The binder covers a patch of YhcF, a GntR-family transcriptional regulator, made of two helical stretches, the loops beside them and the N-terminal tail. This surface mixes hydrophobic side chains with polar and charged ones.

Target sequence: MILDFNSEKAIYLQLAEAIEDNVLKDIFEEESQIPSTTEMSVSFKINPATAGKGVNLLVDEGIIYKKRGVGMFVSVGAKEKILSKRKESFYEGFICALINEAEKLNITKSEIIKMIERGFDDECN

Starting minibinder, 69 residues: MSEKNLTPREEFERAFGERQGRLFIAYVETSDEDEKARLFAEMQALTGLPPSHLKFFLDVFEDIYRRAQ

Predicted starting complex, target first:
């Protein structure tokens, strides 16, 4: 198995994120063709319906478009859409969790800011 | 066709061929960018995949490999 079946995150979301990551890295340029759902299904050993669900999520968000009889392509503006979506969810997925844990540990706002500054100074990489 | 117990190399071999599995491991383990490029070109020649598609598959398999470390 190639994708992480031990993760609590659904496989189709993981596939969608992998495609998005490659758009952000400019590996999949805007207007370029991505691998077919069949190619991804075979290569990653995932159910074709699951691969289709991952791609269709990106189609619904306007990140990928389909050309009938040709394949699937990265939409113009896809990189901006991905960045905007991920920045909006960053607060909910990381910042809120960090604040909630800090409150449990009685870590003050100023202490959190100091920890974040340490992190940007290479403490975490 | 085993699923959960295959190593990342064996999964890459299943998907792309036996020689590719050895090349995949060399690719993910080297920090030499010239060697990475050479290994990428060799894998591209063997698979016939467009560079973007091969890079996408390699990135996904490399991510799995690193999580298994």
């Amino acid at each position: 198995m190639i994708l992480d079946f031990n993760s609590e995150k659904a496989i189709y979301l993981q596939l969608a994120e992998a495609i998005e990551d490659n758009v952000l890295k400019d590996i999949f340029e805007e207007e370029s063709q991505i691998p077919s759902t069949t190619e991804m299904s075979v290569s990653f050993k995932i159910n074709p319906a699951t691969a289709g669900k991952g791609v269709n999520l990106l189609v619904d968000e306007g990140i990928i478009y389909k050309k009938r009889g040709v394949g699937m392509f990265v939409s113009v503006g896809a990189k901006e859409k991905i960045l905007s979506k991920r920045k909006e969810s960053f607060y909910e997925g990381f910042i809120c969790a960090l604040i909630n844990e800090a409150e449990k540990l009685n870590i003050t706002k100023s202490e959190i800011i100091k920890m974040i500054e340490r992190g940007f100074d290479d403490e975490c990489n | 066709m085993s699923e959960k117990n295959l190593t990342p190399r064996e999964e890459f071999e299943r998907a792309f061929g036996e020689r590719q599995g050895r090349l995949f491991i060399a690719y993910v383990e080297t920090s030499d960018e010239d060697e990475k490029a050479r290994l990428f070109a060799e894998m591209q020649a063997l698979t016939g995949l467009p560079p973007s598609h091969l890079k996408f598959f390699l990135d996904v398999f490399e991510d799995i490999y690193r999580r298994a470390q």

All structures and binding outcomes here come from computational prediction, and none is measured in an experiment.

At the start, binder helix 4 lays F56, F57, V60 and F61 around target F44, while its D59 and R67 form salt bridges with target K25 and D4. Binder helix 1 meets target V42, S43 and K45. Each mutant is built on the best design so far, called the reference, and compared with it. Mutated positions always belong to the binder.

## Mutant 1

S to E at position 2, with F to Q at position 57, is predicted to weaken binding. In the reference, S2 has no lasting contact, whereas F57 rests against target P35, E39, S43 and F44. The mutant cannot be placed reliably, and losing that ring is the likelier cause.

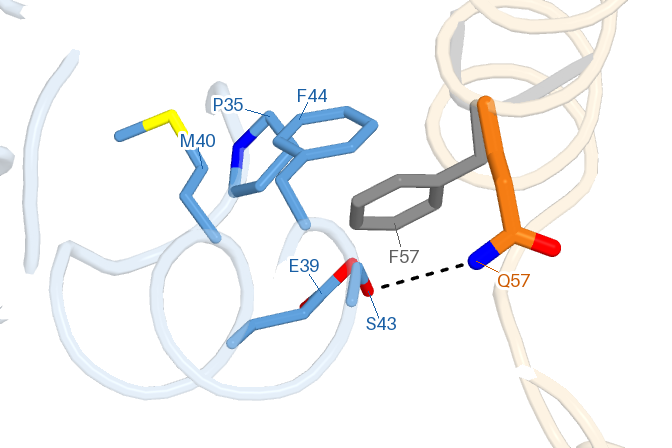
F to Q at position 57, with the old side chain gray, the new one orange and target P35, E39, S43 and F44 blue. Only one of the repeated predictions is pictured each time, with dashes for its possible hydrogen bonds; some don't hold up in repeat predictions, and the text doesn't count them.

## Mutant 2

With F to Y at position 57 and I to A at position 64, the binder is predicted to bind far more tightly. Y57 keeps the ring's contacts and adds a hydrogen bond to target E39. A64 sits against target I2, which the bulkier isoleucine only grazes.

Elsewhere, binder F16 reaches target S43, binder D59 hydrogen-bonds to target N22, and binder H53 moves its hydrogen bond from the target Q33 backbone to E39. The added hydroxyl and a closer fit may both contribute. This mutant becomes the reference.

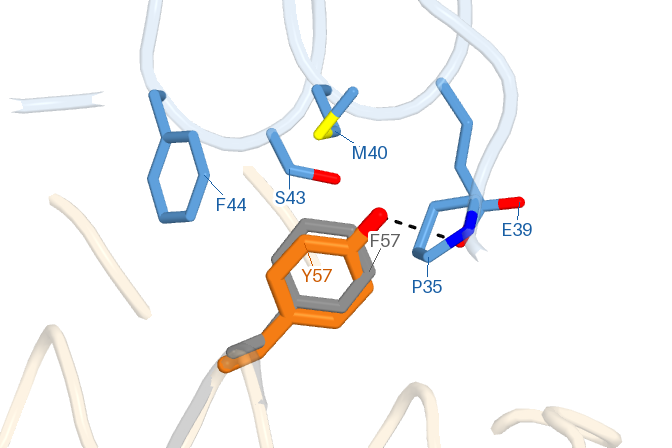
F to Y at position 57, beside target P35, E39, S43 and F44.

## Mutant 3

K to P at position 4 and R to G at position 22 give a mutant that is superior by the score. K4, in a loop, only brushes target M1, and P4, R22 and G22 make no consistent contact. The contacts do not explain the gain. Both mutations are carried forward.

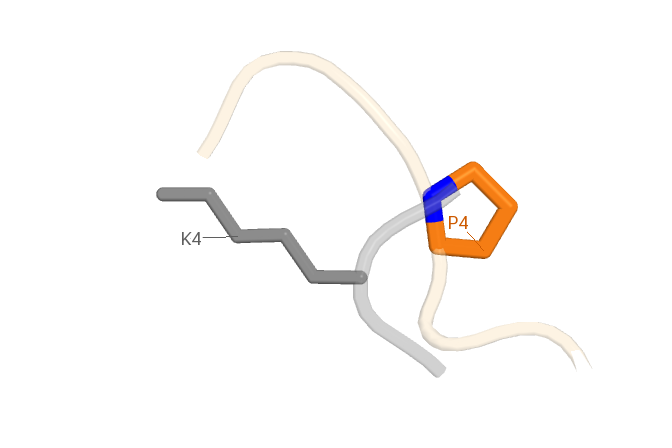
K to P at position 4, with the old binder overlaid on the new pose and no target residue near enough to draw.

## Mutant 4

Combining E to F at position 11 with F to E at position 61 is predicted to weaken binding greatly. Both original residues touch target I2, and F61 also meets target F44. No dependable pose emerges, plausibly because a carboxylate is costly to bury among such nonpolar neighbors.

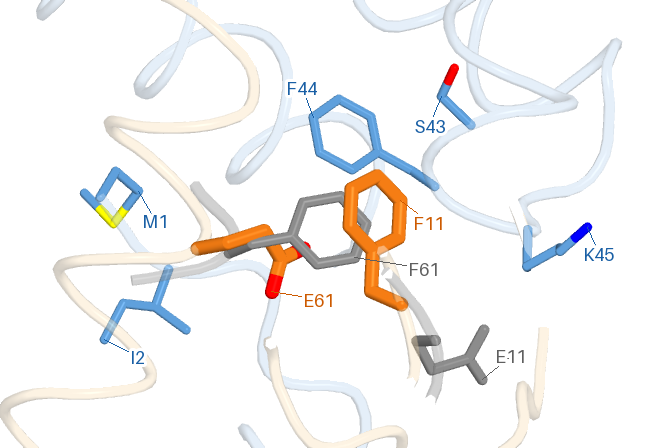
E to F at position 11 and F to E at position 61, near target I2, F44 and K45.

## Mutant 5

The pairing of F to W at position 56 and F to D at position 61 is far inferior by the score. F56 nestles among target A18, I19, N22, F28, P35, M40 and F44. Tryptophan may overfill that pocket, and aspartate again replaces the ring at 61 with a charge. The mutant's placement is too uncertain to check either idea.

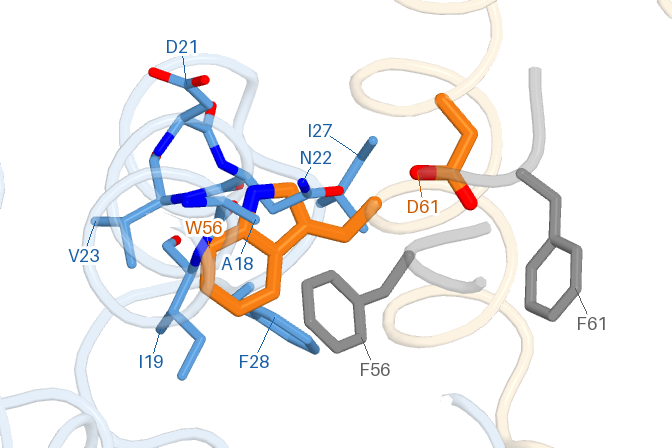
F to W at position 56 and F to D at position 61, overlaid on the reference pose with target A18, I19, N22 and F28.

## Mutant 6

Carrying E to Q at position 11 and Y to P at position 57, this mutant is predicted to bind much more weakly. Q11 lets go of target I2, and P57 retains only target F44. Binder D59 gains contact with target I27, but binder R14 loses its hydrogen bonds to the backbone of target V42 and S43. Besides removing the aromatic ring, proline probably strains helix 4.

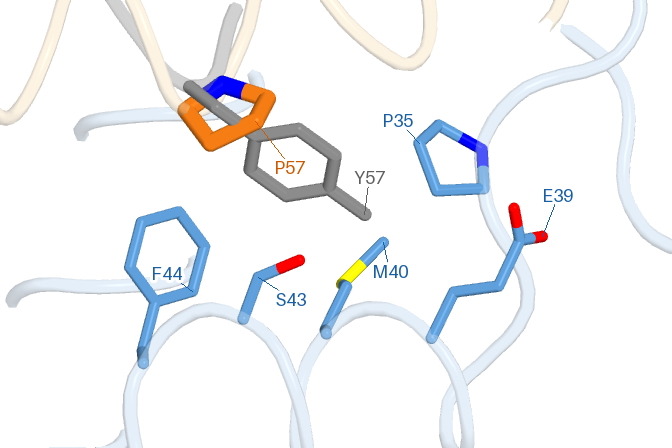
Y to P at position 57, with target P35, E39, S43 and F44.

## Mutant 7

H to F at position 53, together with K to A at position 55, is predicted to strengthen binding. F53 gives up histidine's hydrogen bond to target E39 and lies along target Q33, I34 and P35, of which H53 touches only the last. A55 keeps lysine's contact with target I27. Broader nonpolar coverage of the loop may help, as may shedding a flexible, charged side chain. This is the new reference.

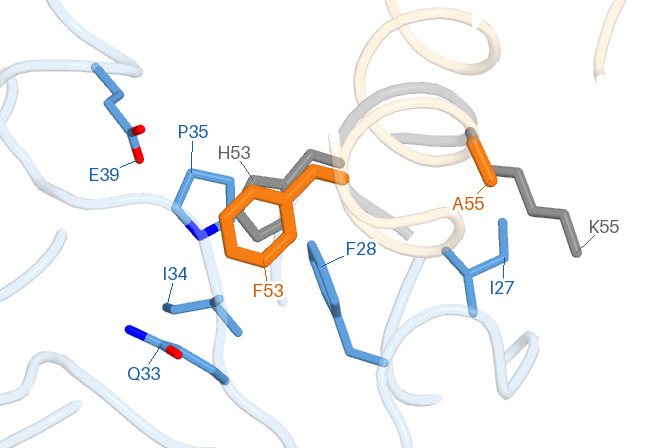
H to F at position 53 and K to A at position 55, by target I27, Q33, I34, P35 and E39.

## Mutant 8

E to K at position 11 and R to W at position 67 leave the design far inferior by the score. In the reference, E11 touches target I2 and forms a salt bridge with target K45. K11 does neither, and its charge may repel that lysine. R67 hydrogen-bonds to the target I2 backbone and leans on target F5, whereas W67 merely skims target D4. Binder S52 gains target I27, but binder R14 loses its backbone bonds and binder F16 leaves target S43.

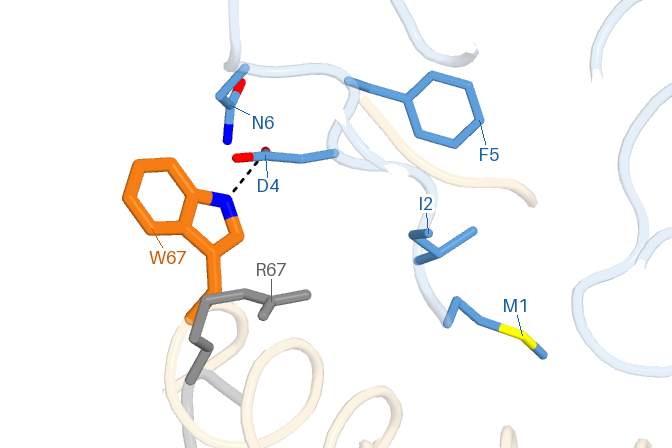
R to W at position 67, near target I2, D4 and F5.

## Mutant 9

F to K at position 56 plus V to M at position 60 is predicted to weaken binding sharply. No reliable complex results. Lysine would bring a charge into the largely hydrophobic pocket that holds F56, and methionine may be too long where V60 meets target L3 and F44.

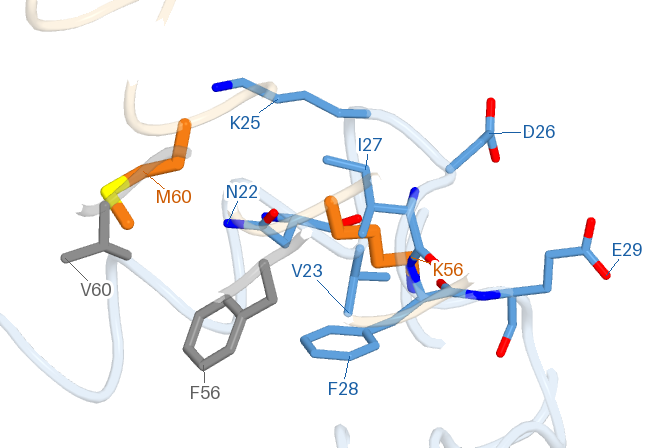
F to K at position 56 and V to M at position 60, overlaid on the reference pose with target N22, K25, I27 and F28.

## Mutant 10

With R to L at position 14 and F to H at position 56, the binder is predicted to bind far more weakly. Its placement is unresolved. Leucine cannot supply arginine's hydrogen bonds to target V42 and S43, and the smaller, more polar histidine probably suits the pocket by target I19 and F28 poorly.

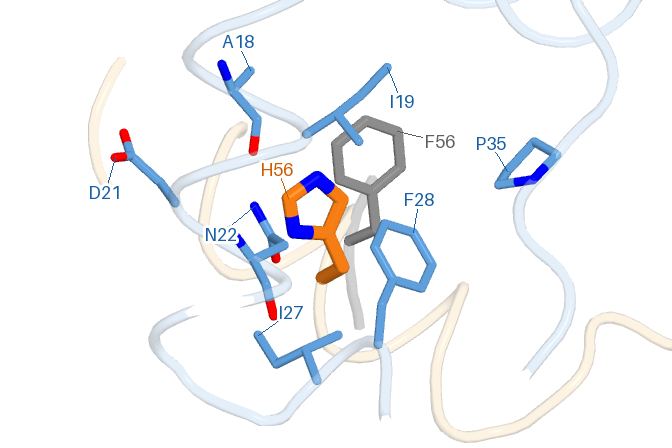
F to H at position 56, overlaid on the reference pose with target A18, I19, N22, F28 and P35.

## Mutant 11

The mutant with F to V at position 53 and V to I at position 60 is greatly inferior by the score. It has no trustworthy pose. Valine is likely too short to span target Q33 to P35 as F53 does, and isoleucine's extra carbon may crowd target L3 and F44.

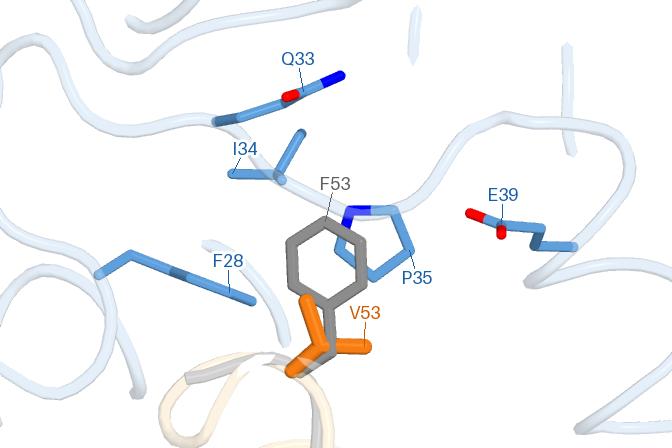
F to V at position 53, beside target Q33, I34 and P35.

## Mutant 12

E to F at position 11, now with G to E at position 22, is predicted to weaken binding. F11 touches target M1 and K45, giving up the salt bridge and the contact with target I2. Binder R14 loses its backbone bonds, and binder F16 its contact with target S43. Position 22 stays off the interface, so position 11 is the likelier cause.

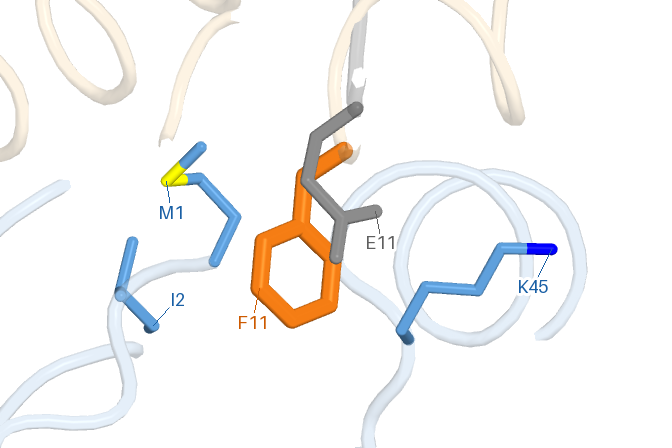
E to F at position 11, with target M1, I2 and K45.

## Mutant 13

After R to Y at position 14 and Y to F at position 57, the design is predicted to bind more weakly. Y14 still touches target K45 but lacks arginine's backbone hydrogen bonds, and binder F16 parts from target S43. F57 covers target P35, S43 and F44 as tyrosine does, adding E39 and M40. Since Y57 has no hydrogen bond to target E39 in this reference, the contacts point more toward position 14.

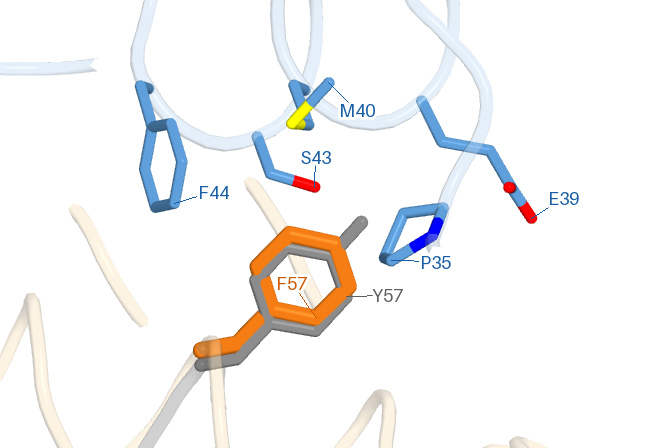
Y to F at position 57, among target P35, E39, M40, S43 and F44.

## Mutant 14

V to T at position 60 with F to L at position 61 is far inferior by the score. Both original residues press on target F44, with V60 also on target L3 and F61 on target I2. The mutant's binding mode is uncertain. A polar hydroxyl and the loss of a ring could each loosen this hydrophobic cluster.

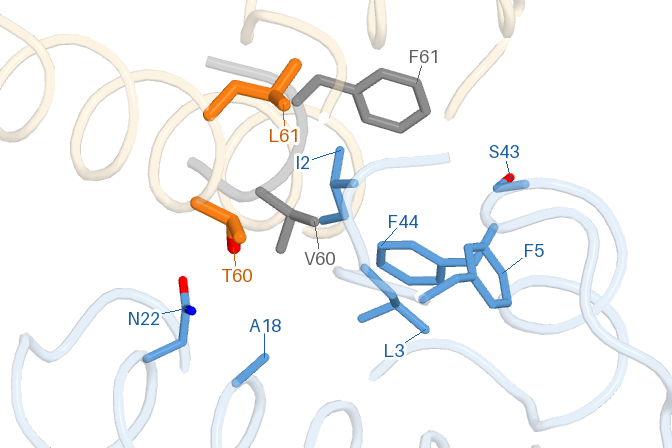
V to T at position 60 and F to L at position 61, near target I2, L3 and F44.

## Mutant 15

Introducing P to Y at position 8 and V to L at position 60 is predicted to weaken binding. Y8 loses proline's faint contact with target I2. L60 keeps target F44 but trades L3 for A18. Binder E11 and F16 slip off target I2 and S43, respectively, suggesting that one or both mutations shift how helix 1 sits.

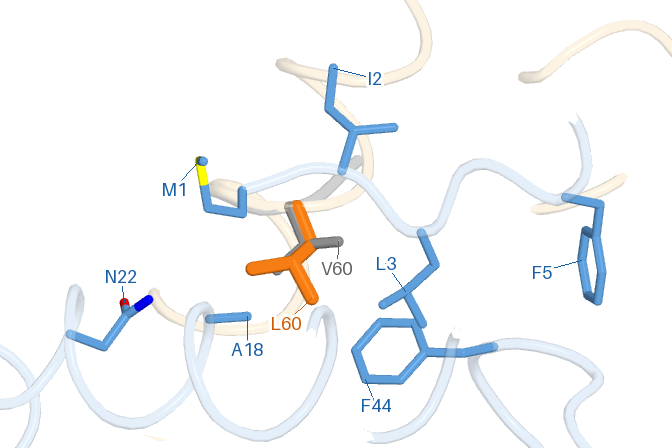
V to L at position 60, with target L3, A18 and F44.

## Mutant 16

A to L at position 15 and Y to N at position 57 yield a binder predicted to bind much more weakly. No convincing pose is found. Leucine may not fit where A15 meets target S43, and asparagine, like glutamine earlier, lacks a ring to cover target P35 and F44.

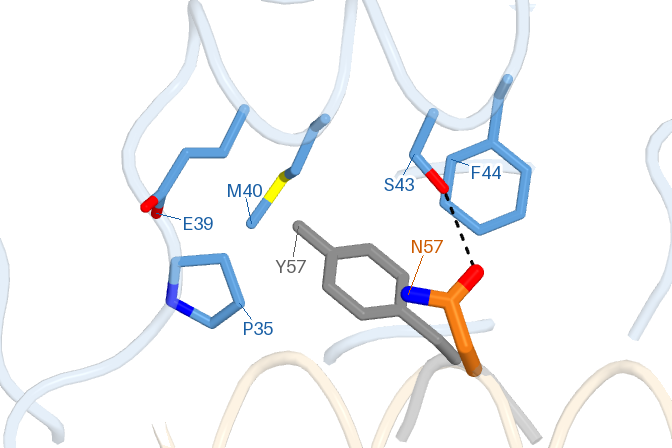
Y to N at position 57, beside target P35, E39, S43 and F44.

## Mutant 17

The combination of E to R at position 11 and F to H at position 53 is inferior by the score. R11 loses target I2 and K45 and only grazes target F5. H53 regains its hydrogen bond to target E39 but leaves target Q33. Binder R14 again loses its backbone bonds, as in every position 11 mutant with a reliable pose, so E11 may help hold it in place.

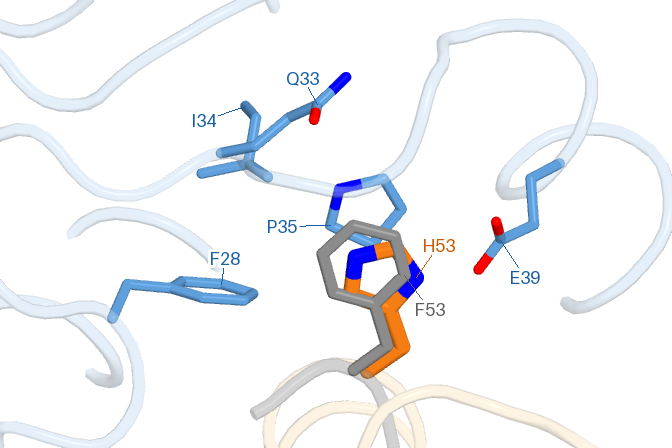
F to H at position 53, by target Q33, I34, P35 and E39.

## The resulting design

Mutant 7 is the best overall, with a confidently modelled interface, and is predicted to bind far more tightly than the start. It carries P4, G22, F53, A55, Y57 and A64.

Final sequence: MSEPNLTPREEFERAFGERQGGLFIAYVETSDEDEKARLFAEMQALTGLPPSFLAFYLDVFEDAYRRAQ

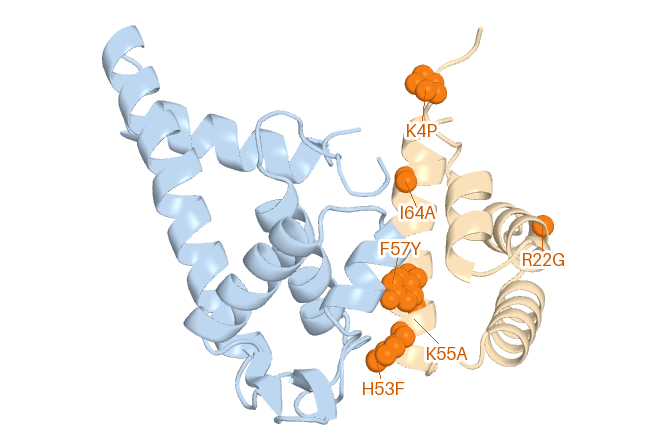
The final complex, with the target pale blue, the binder pale orange and side chains that differ from the start as orange spheres.

## What this target favors

Because the mutations come in pairs, preferences at single positions are inferences. The predictions favor a hydrophobic face on binder helix 4: phenylalanine at 56 in the pocket, an aromatic ring at 57 over target P35 and F44, and valine at 60 with phenylalanine at 61 beside target F44. Phenylalanine at 53 covers the target loop, and alanine suffices at 55 and 64.

Around this core, they favor polar anchors. Binder E11 pairs with target K45, binder R14 bonds to the backbone of target V42 and S43, and binder R67 to that of target I2. Binder D59 engages target N22 and K25, though it is never varied.

The predictions disfavor charged or polar replacements at 56, 60 and 61, extra bulk at 15, 56 or 60, nonaromatic residues at 53, 57 or 61, and replacing the anchors at 11, 14 and 67.